# Substitutions in a minibinder against Golgi-associated plant pathogenesis-related protein 1-like

The target was Golgi-associated plant pathogenesis-related protein 1-like isoform X1, from Mollusca.

Target sequence: MMNIVSSLWSYIPGVAWMGGRGRNDKDFSLFKQEMIKGHNSFRVCHGSPELSPSDELCKESQEWANSLSERGYLQYSETSGVGENIIFLDLNGKDPVGEEVSKQWYKECAKYDYSSPRWRKGAMNFTQMIWRSTSEIGVGISKVKGQDRYVVVTQYRPAGNNNMPGEFRKNVLPPQ

Starting binder: NPRLRAALEALRILKKMLEELDQNDDEDDDDDDDARRYRNARADDDEDESPAEARARRRRNLRQSIAQLERIIARLAQ

This is the structural model for those sequences.
């Protein structure tokens, strides 16, 4: 049985065109670990079970992040059945930090009203991040070519932010 | 105790946000308004609110969450 983390078994040794241009192959594994750790810290605070990383969602999140890095503007994917958070980061030469992105999305909680639970403009990244029934997360990050700018995409399954009656009340709890 | 640490971190974040809200009355701090992503969303619900009303709601929400976190922290620290 193949290990998913070693799925890149194909060898491109010495192929001149691909030269392994390091800037596009930068290892963002720490960023992804920080993102998931940050999510799970806030989820614990709100009584939500921890998210598990999904290789499938990471692959799809990364493909979308790569697409957005070429477009340069925010656009949500049309992937069915997943929740999705997206942010562009202008870091002026600093490295992206996944736990800081989780914190930035968490700050949206100020726009959410637990006594009137429903979709709220400006709170969707927060409510997806702590959505109780969501169990899986994928993280993708891509550098916008020629800029000190990154796009981060996270995908979630089952999808949150379902505005049917009762769903926000059940899935977005205040601190517990 | 990971629950206590998470609650303390959340509390620190929210208290800082409340302080910044009090000091920066006219700061514009986000624009994630793509309602098409959420088919059941009603975009007009949030757009009837004035900037002053939105700020008052954010302050109230922060104060409520801070109070709840403080109670949780006191319970966990026993």

All structures here were modelled, and every effect on binding is a prediction drawn from them rather than a measurement.

## Arg37 to Glu

Changing Arg37 to Glu in the binder's loop was predicted to be tolerated, and the starting sequence remained the working design. The arginine had rested against target Tyr76, whereas the glutamate found no lasting partner. Since both the lost contact and the charge reversal made little difference, this side chain probably contributed little.

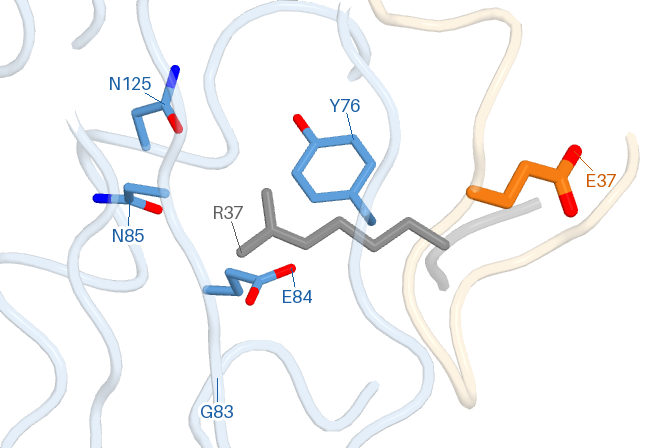
Arg37 to Glu, with the old side chain in gray, the new one in orange, and target Tyr76, Gly83, Glu84, Asn85 and Asn125 in blue. Dashes in these pictures mark polar contacts in a single prediction; the description keeps to bonds found in a majority of the models.

## Tyr38 to Asp

With Tyr38 to Asp, the binder was about as likely to bind, by the model, and the substitution was not kept. The loop tyrosine had lain against target Trp119, Met124 and Asn161, none of which the aspartate held. Elsewhere, binder Ile13 gained target Tyr106, while binder Gln68 lost its packing with target Pro175. Removing an aromatic ring from a tryptophan and methionine patch is often costly, and the contacts do not explain why it was not here.

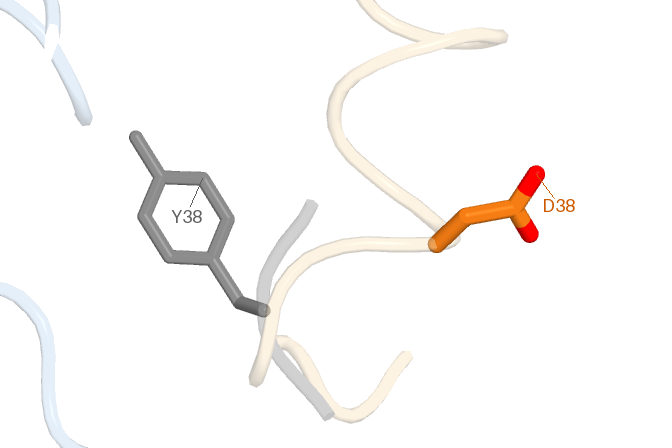
Tyr38 to Asp, with the old binder laid onto the new pose.

## Asn61 to Glu

Asn61 to Glu, in the binder's second helix, was predicted to be severely damaging and was dropped. The asparagine had hydrogen-bonded to the backbone of target Ala110 and Tyr112. The glutamate lost those bonds and sat near target Asp113, and the shifted pose also brought binder Arg57 close to target Arg120. Repulsion between the neighbouring carboxylates is a plausible cause.

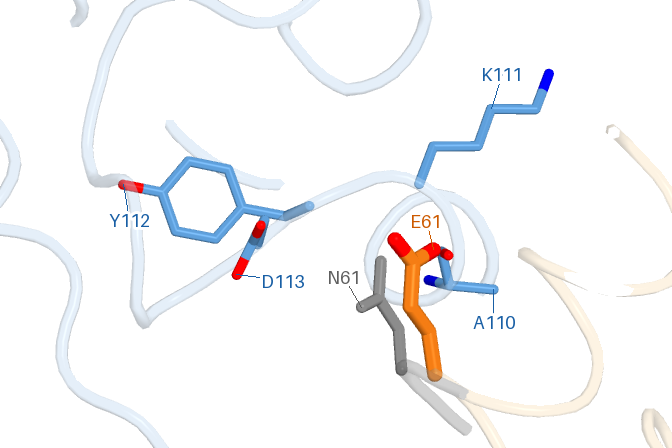
Asn61 to Glu beside target Ala110, Lys111, Tyr112 and Asp113.

## Ile13 to Phe and Met17 to Ile

Pairing Ile13 to Phe with Met17 to Ile in the first helix made no real difference to predicted binding, so neither was retained. Like the isoleucine before it, Phe13 touched target Lys103 and Lys107, but it exchanged target Phe42 for Tyr106. Binder position 17 stayed against target Lys107. Binder Leu14 also replaced Ala10 against target Tyr106, suggesting that this face could rearrange around different hydrophobic shapes.

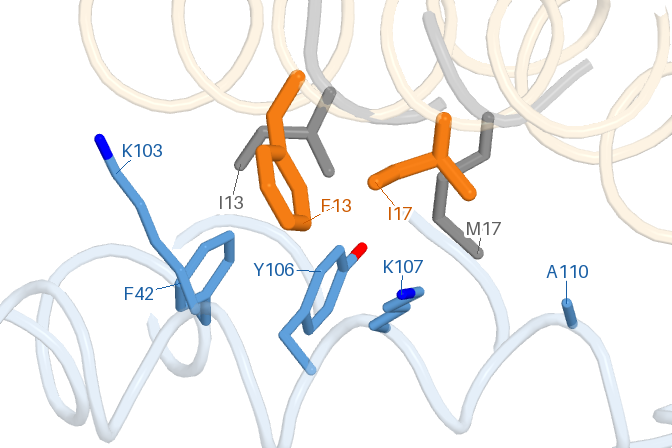
Ile13 to Phe and Met17 to Ile with target Phe42, Lys103, Tyr106, Lys107 and Ala110.

## Arg3 to Thr and Leu62 to Phe

The design carrying Arg3 to Thr and Leu62 to Phe was far less likely to bind, by the model, and was discarded. In the first helix, Arg3 had leaned on target Val44 and hydrogen-bonded to the backbone of target Gln176, whereas the short threonine only grazed Val44. In the second helix, Phe62 still met target Ala110, but the pose moved. Binder Arg58 lost its packing with target Ala110 and Lys111, and binder Gln68 lost its bond to target Pro175. Lost reach at position 3, extra bulk at 62, or both could have been responsible.

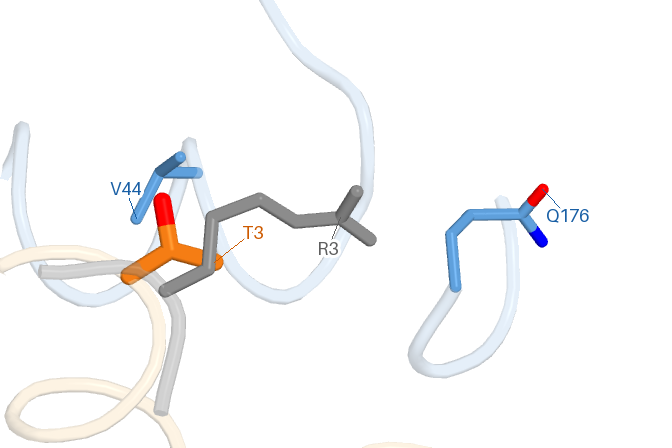
Arg3 to Thr with target Val44 and Gln176.

## Asp32 to Val and Arg37 to Glu

Asp32 to Val together with Arg37 to Glu was predicted to be neutral, leaving the working design unchanged. The valine removed a negative charge from near target Glu108 and just brushed target Lys121, while Glu37 again gave up target Tyr76. Relieving a like-charge pairing brought no evident benefit, perhaps because exposed loop charges are well screened by water.

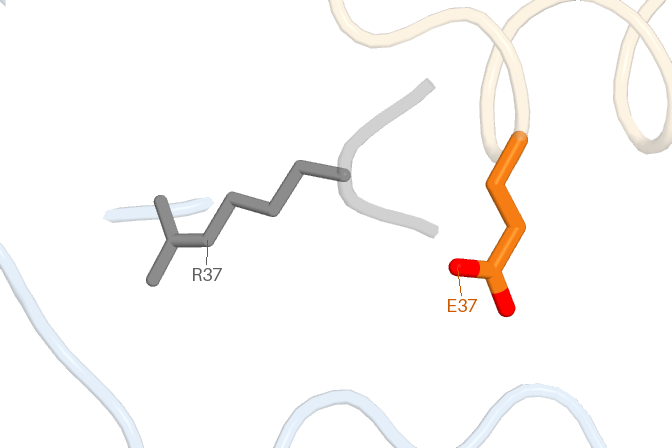
Arg37 to Glu, with the old binder superimposed on the new pose.

## Gln68 to Arg

Gln68 to Arg, in the second helix, was predicted to be advantageous, and this became the working design. The glutamine had touched target Pro175 and hydrogen-bonded to its backbone. The arginine gave up that bond but lay across both Pro174 and Pro175, and in the adjusted pose binder Ile13 reached target Tyr106. Arginine's long side chain can cover nonpolar proline rings, so broader packing may explain the gain.

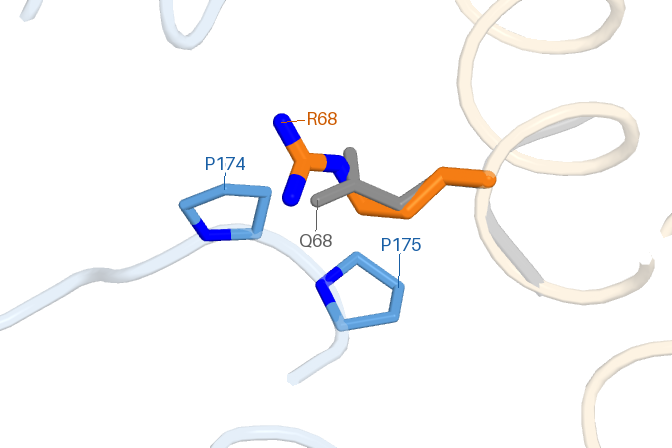
Gln68 to Arg with target Pro174 and Pro175.

## Ala41 to Phe and Leu69 to Asp

Adding Ala41 to Phe and Leu69 to Asp left the binder much less likely to bind, by the model, and both were rejected. In the loop, Phe41 settled against target Trp119, which the alanine had only skimmed. In the second helix, Asp69 remained against target Pro175, while binder Ile13 lost target Tyr106. A carboxylate pressed against proline sheds water with little in return, making Asp69 the likelier culprit, although it was not tested alone.

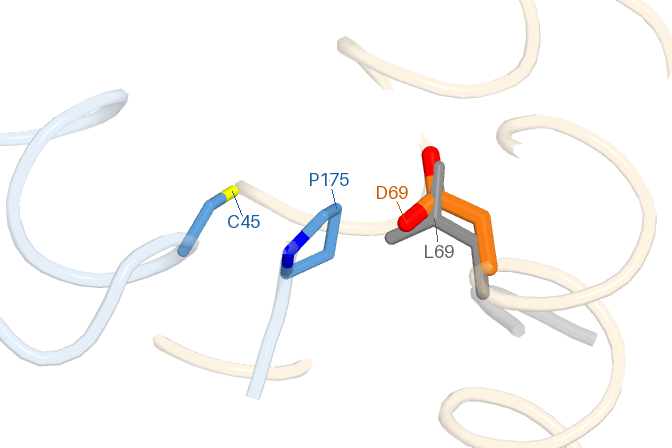
Leu69 to Asp with target Cys45 and Pro175.

## Ile72 to His

Ile72 to His was predicted to be highly damaging and was not carried forward. This second-helix isoleucine had contacted target Pro175 and Gln176, and the histidine kept only Gln176. Binder Arg3 lost its hydrogen bond to that residue's backbone, binder Arg75 gained one, and the first helix picked up target Ser41 and Phe42. These additions did not compensate, possibly because a wider, polar ring fitted poorly against the target's C-terminus.

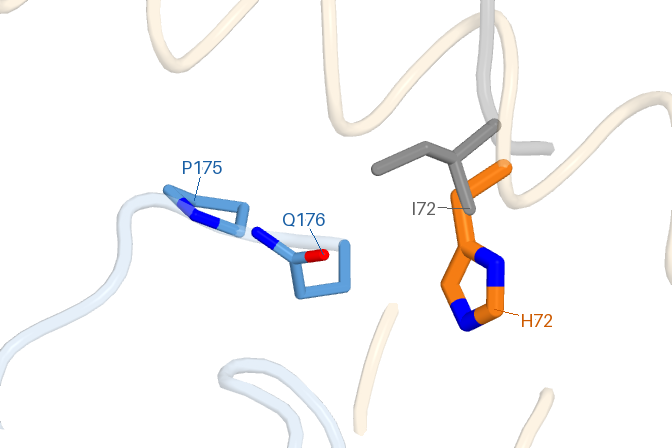
Ile72 to His with target Pro175 and Gln176.

## Ala7 to His and Asn61 to Ile

Ala7 to His with Asn61 to Ile made the binder more likely to bind, by the model, and both joined Arg68 in the working design. In the first helix, Ala7 had scarcely reached target Cys45, whereas histidine sat against it and hydrogen-bonded to the backbone of target Gln176. Ile61 replaced the asparagine's hydrogen bonds with packing along target Ala110, Tyr112 and Asp113.

Binder Tyr38 and Ala41 also gained contact with target Trp119 and Asn163, respectively, and binder Arg68 bonded to the backbone of target Pro175. Neither substitution can take sole credit. Still, the bonds at position 61 appeared dispensable, which points to charge as the earlier problem with glutamate.

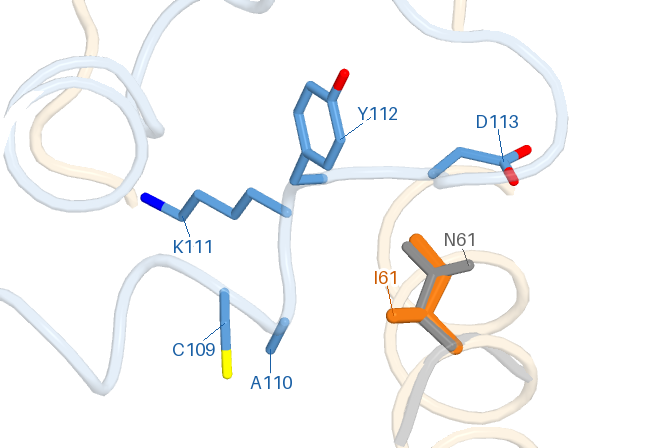
Asn61 to Ile with target Cys109, Ala110, Lys111, Tyr112 and Asp113.

## Asp32 to Val

On its own, Asp32 to Val was predicted to be tolerated but was not adopted. The aspartate had made only glancing contact with target Lys121, and the valine held nothing consistently. The pose moved and binder Asp34 met target Tyr76, consistent with an adaptable loop.

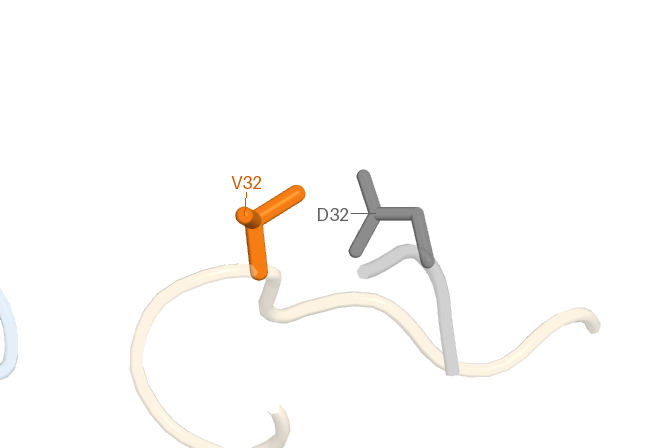
Asp32 to Val, with the old binder overlaid on the new pose.

## Arg37 to Gly and Arg42 to Gln

Predicted binding held level after Arg37 to Gly and Arg42 to Gln, so the working design stood. Binder position 37 stayed at the fringe of target Tyr76, Gln42 lost the arginine's contact with target Trp119, and binder Ala41 left target Asn163. Neither loop arginine seemed to be an anchor.

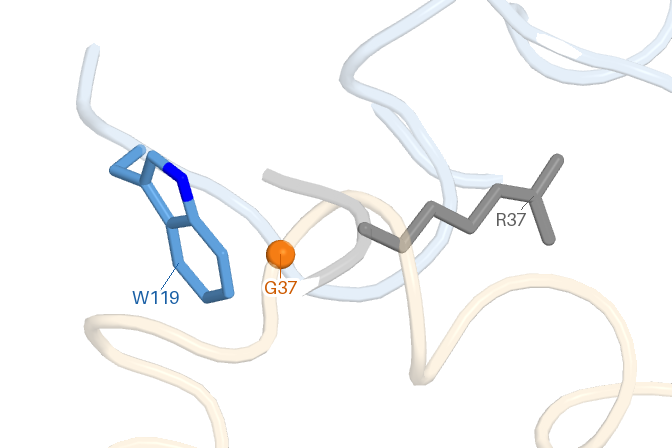
Arg37 to Gly with target Trp119, the old binder laid onto the new pose.

## Asn40 to Thr and Asp45 to Pro

The loop substitutions Asn40 to Thr and Asp45 to Pro were predicted to be neutral and were set aside. Thr40 lost a faint contact with target Ala159, Gly160 and Asn161. Pro45 traded a salt bridge with target Arg118 for packing against Arg118 and Arg120. Either the bridge was worth little or the new packing offset its loss.

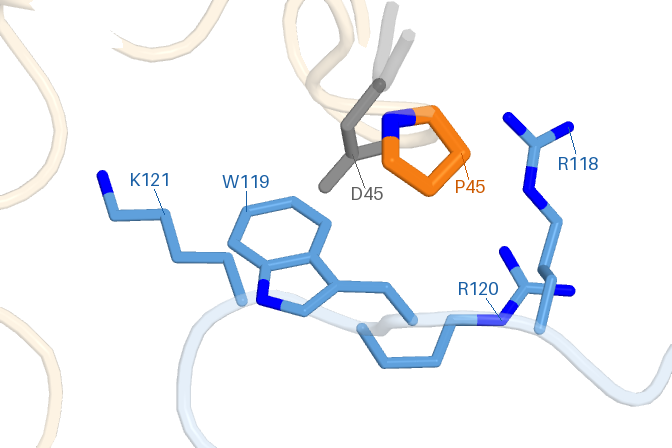
Asp45 to Pro with target Arg118, Trp119, Arg120 and Lys121.

## Arg42 to Glu and Leu62 to Val

Arg42 to Glu plus Leu62 to Val gave a design no more or less likely to bind, by the model, and neither was kept. Glu42 let go of target Trp119, while Val62 still met target Ala110 in a shifted pose. A smaller aliphatic side chain apparently sufficed there, though this did not establish that phenylalanine caused the earlier drop.

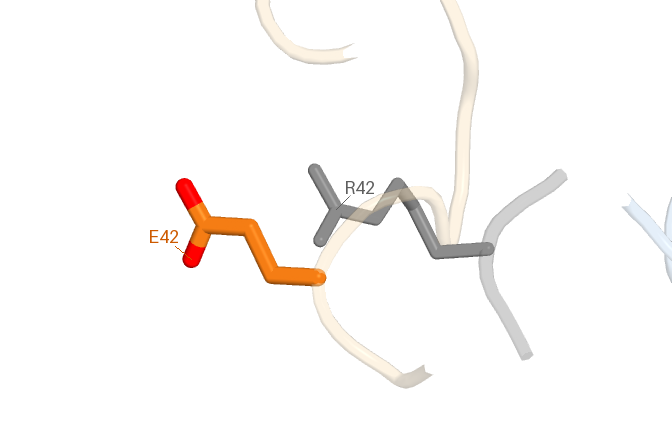
Arg42 to Glu, with the old binder superimposed on the new pose.

## Ala41 to Ser and Ile72 to Val

Ala41 to Ser and Ile72 to Val were predicted to be tolerated, without displacing the working design. Ser41 lost target Asn163, and Val72 kept target Gln176 but not Pro175. As the pose moved, binder His7 lost its hydrogen bond, while binder Leu14 and Ile61 gained target Cys109 and Lys111, respectively. Histidine at 72 had also lost the proline contact, so its penalty more plausibly came from shape or polarity.

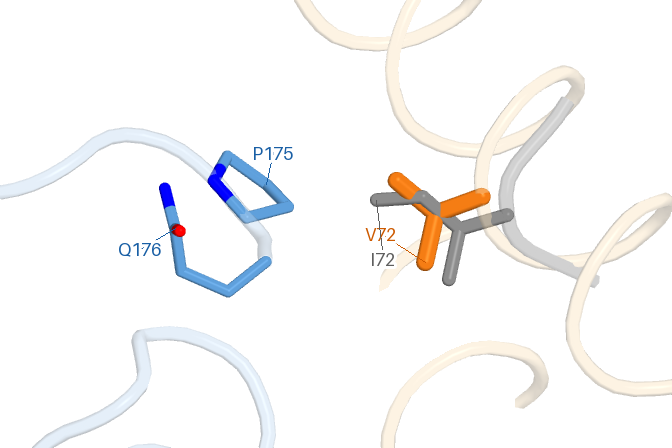
Ile72 to Val with target Pro175 and Gln176.

## Glu47 to Ser and Arg68 to Lys

Combining Glu47 to Ser with Arg68 to Lys left the modelled likelihood of binding about the same, and the pair was not retained. In the loop, Ser47 gave up only a marginal contact with target Lys121. Lys68 lacked the arginine's backbone bond but still spanned target Pro174 and Pro175, supporting the idea that a long side chain was what counted.

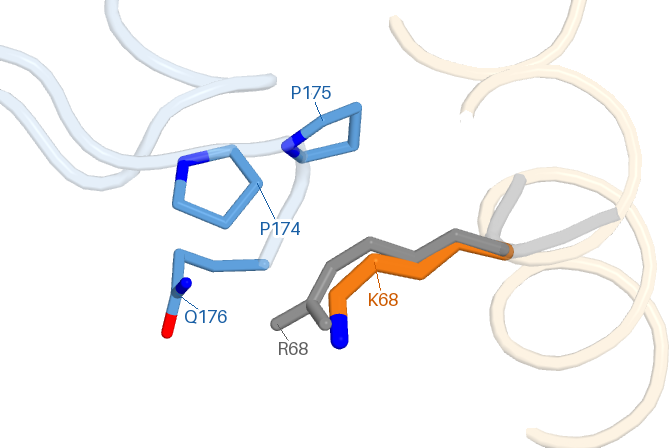
Arg68 to Lys with target Pro174, Pro175 and Gln176.

## His7 to Phe and Asn40 to Gln

His7 to Phe with Asn40 to Gln was predicted to be neutral, and the working design stayed. Phe7 touched target Cys45 and Gln176 without the histidine's hydrogen bond, and Gln40 had no stable partner. The pose shifted, and binder Arg68 lost its bond to target Pro175. Ring packing at position 7 may therefore have been enough.

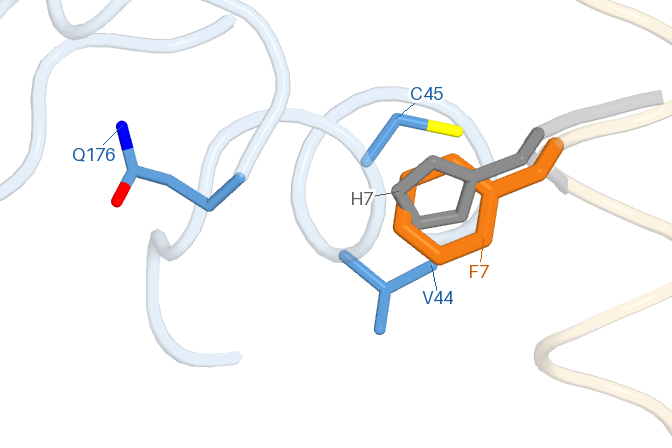
His7 to Phe with target Val44, Cys45 and Gln176.

## The best design and what the target wants

The best design carried Ala7 to His, Asn61 to Ile and Gln68 to Arg, and by the model it was more likely to bind than the start.

Final sequence: NPRLRAHLEALRILKKMLEELDQNDDEDDDDDDDARRYRNARADDDEDESPAEARARRRRILRQSIARLERIIARLAQ

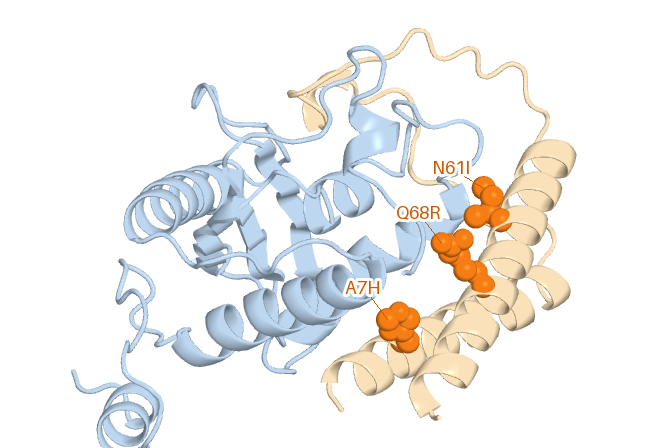
The final complex, with the target in pale blue, the binder in pale orange and the side chains that differ from the start as orange spheres.

The predictions favored an interface carried by the binder's helices. Around target Pro174 to Gln176, they preferred a long Arg or Lys at binder position 68, with aliphatic residues beside it: Leu at 69 and Ile or Val at 72. Along target Ala110 to Asp113, they favored Ile at 61, introduced alongside His7, and accepted Leu or Val at 62. On the first helix, they supported a ring at 7 against target Cys45, hydrophobic residues at 13 and 17, and keeping Arg3.

The predictions argued against Glu at 61 and His at 72, and against the pairs Thr3 with Phe62 and Phe41 with Asp69. Designs that changed only the loop neither raised nor lowered predicted binding appreciably.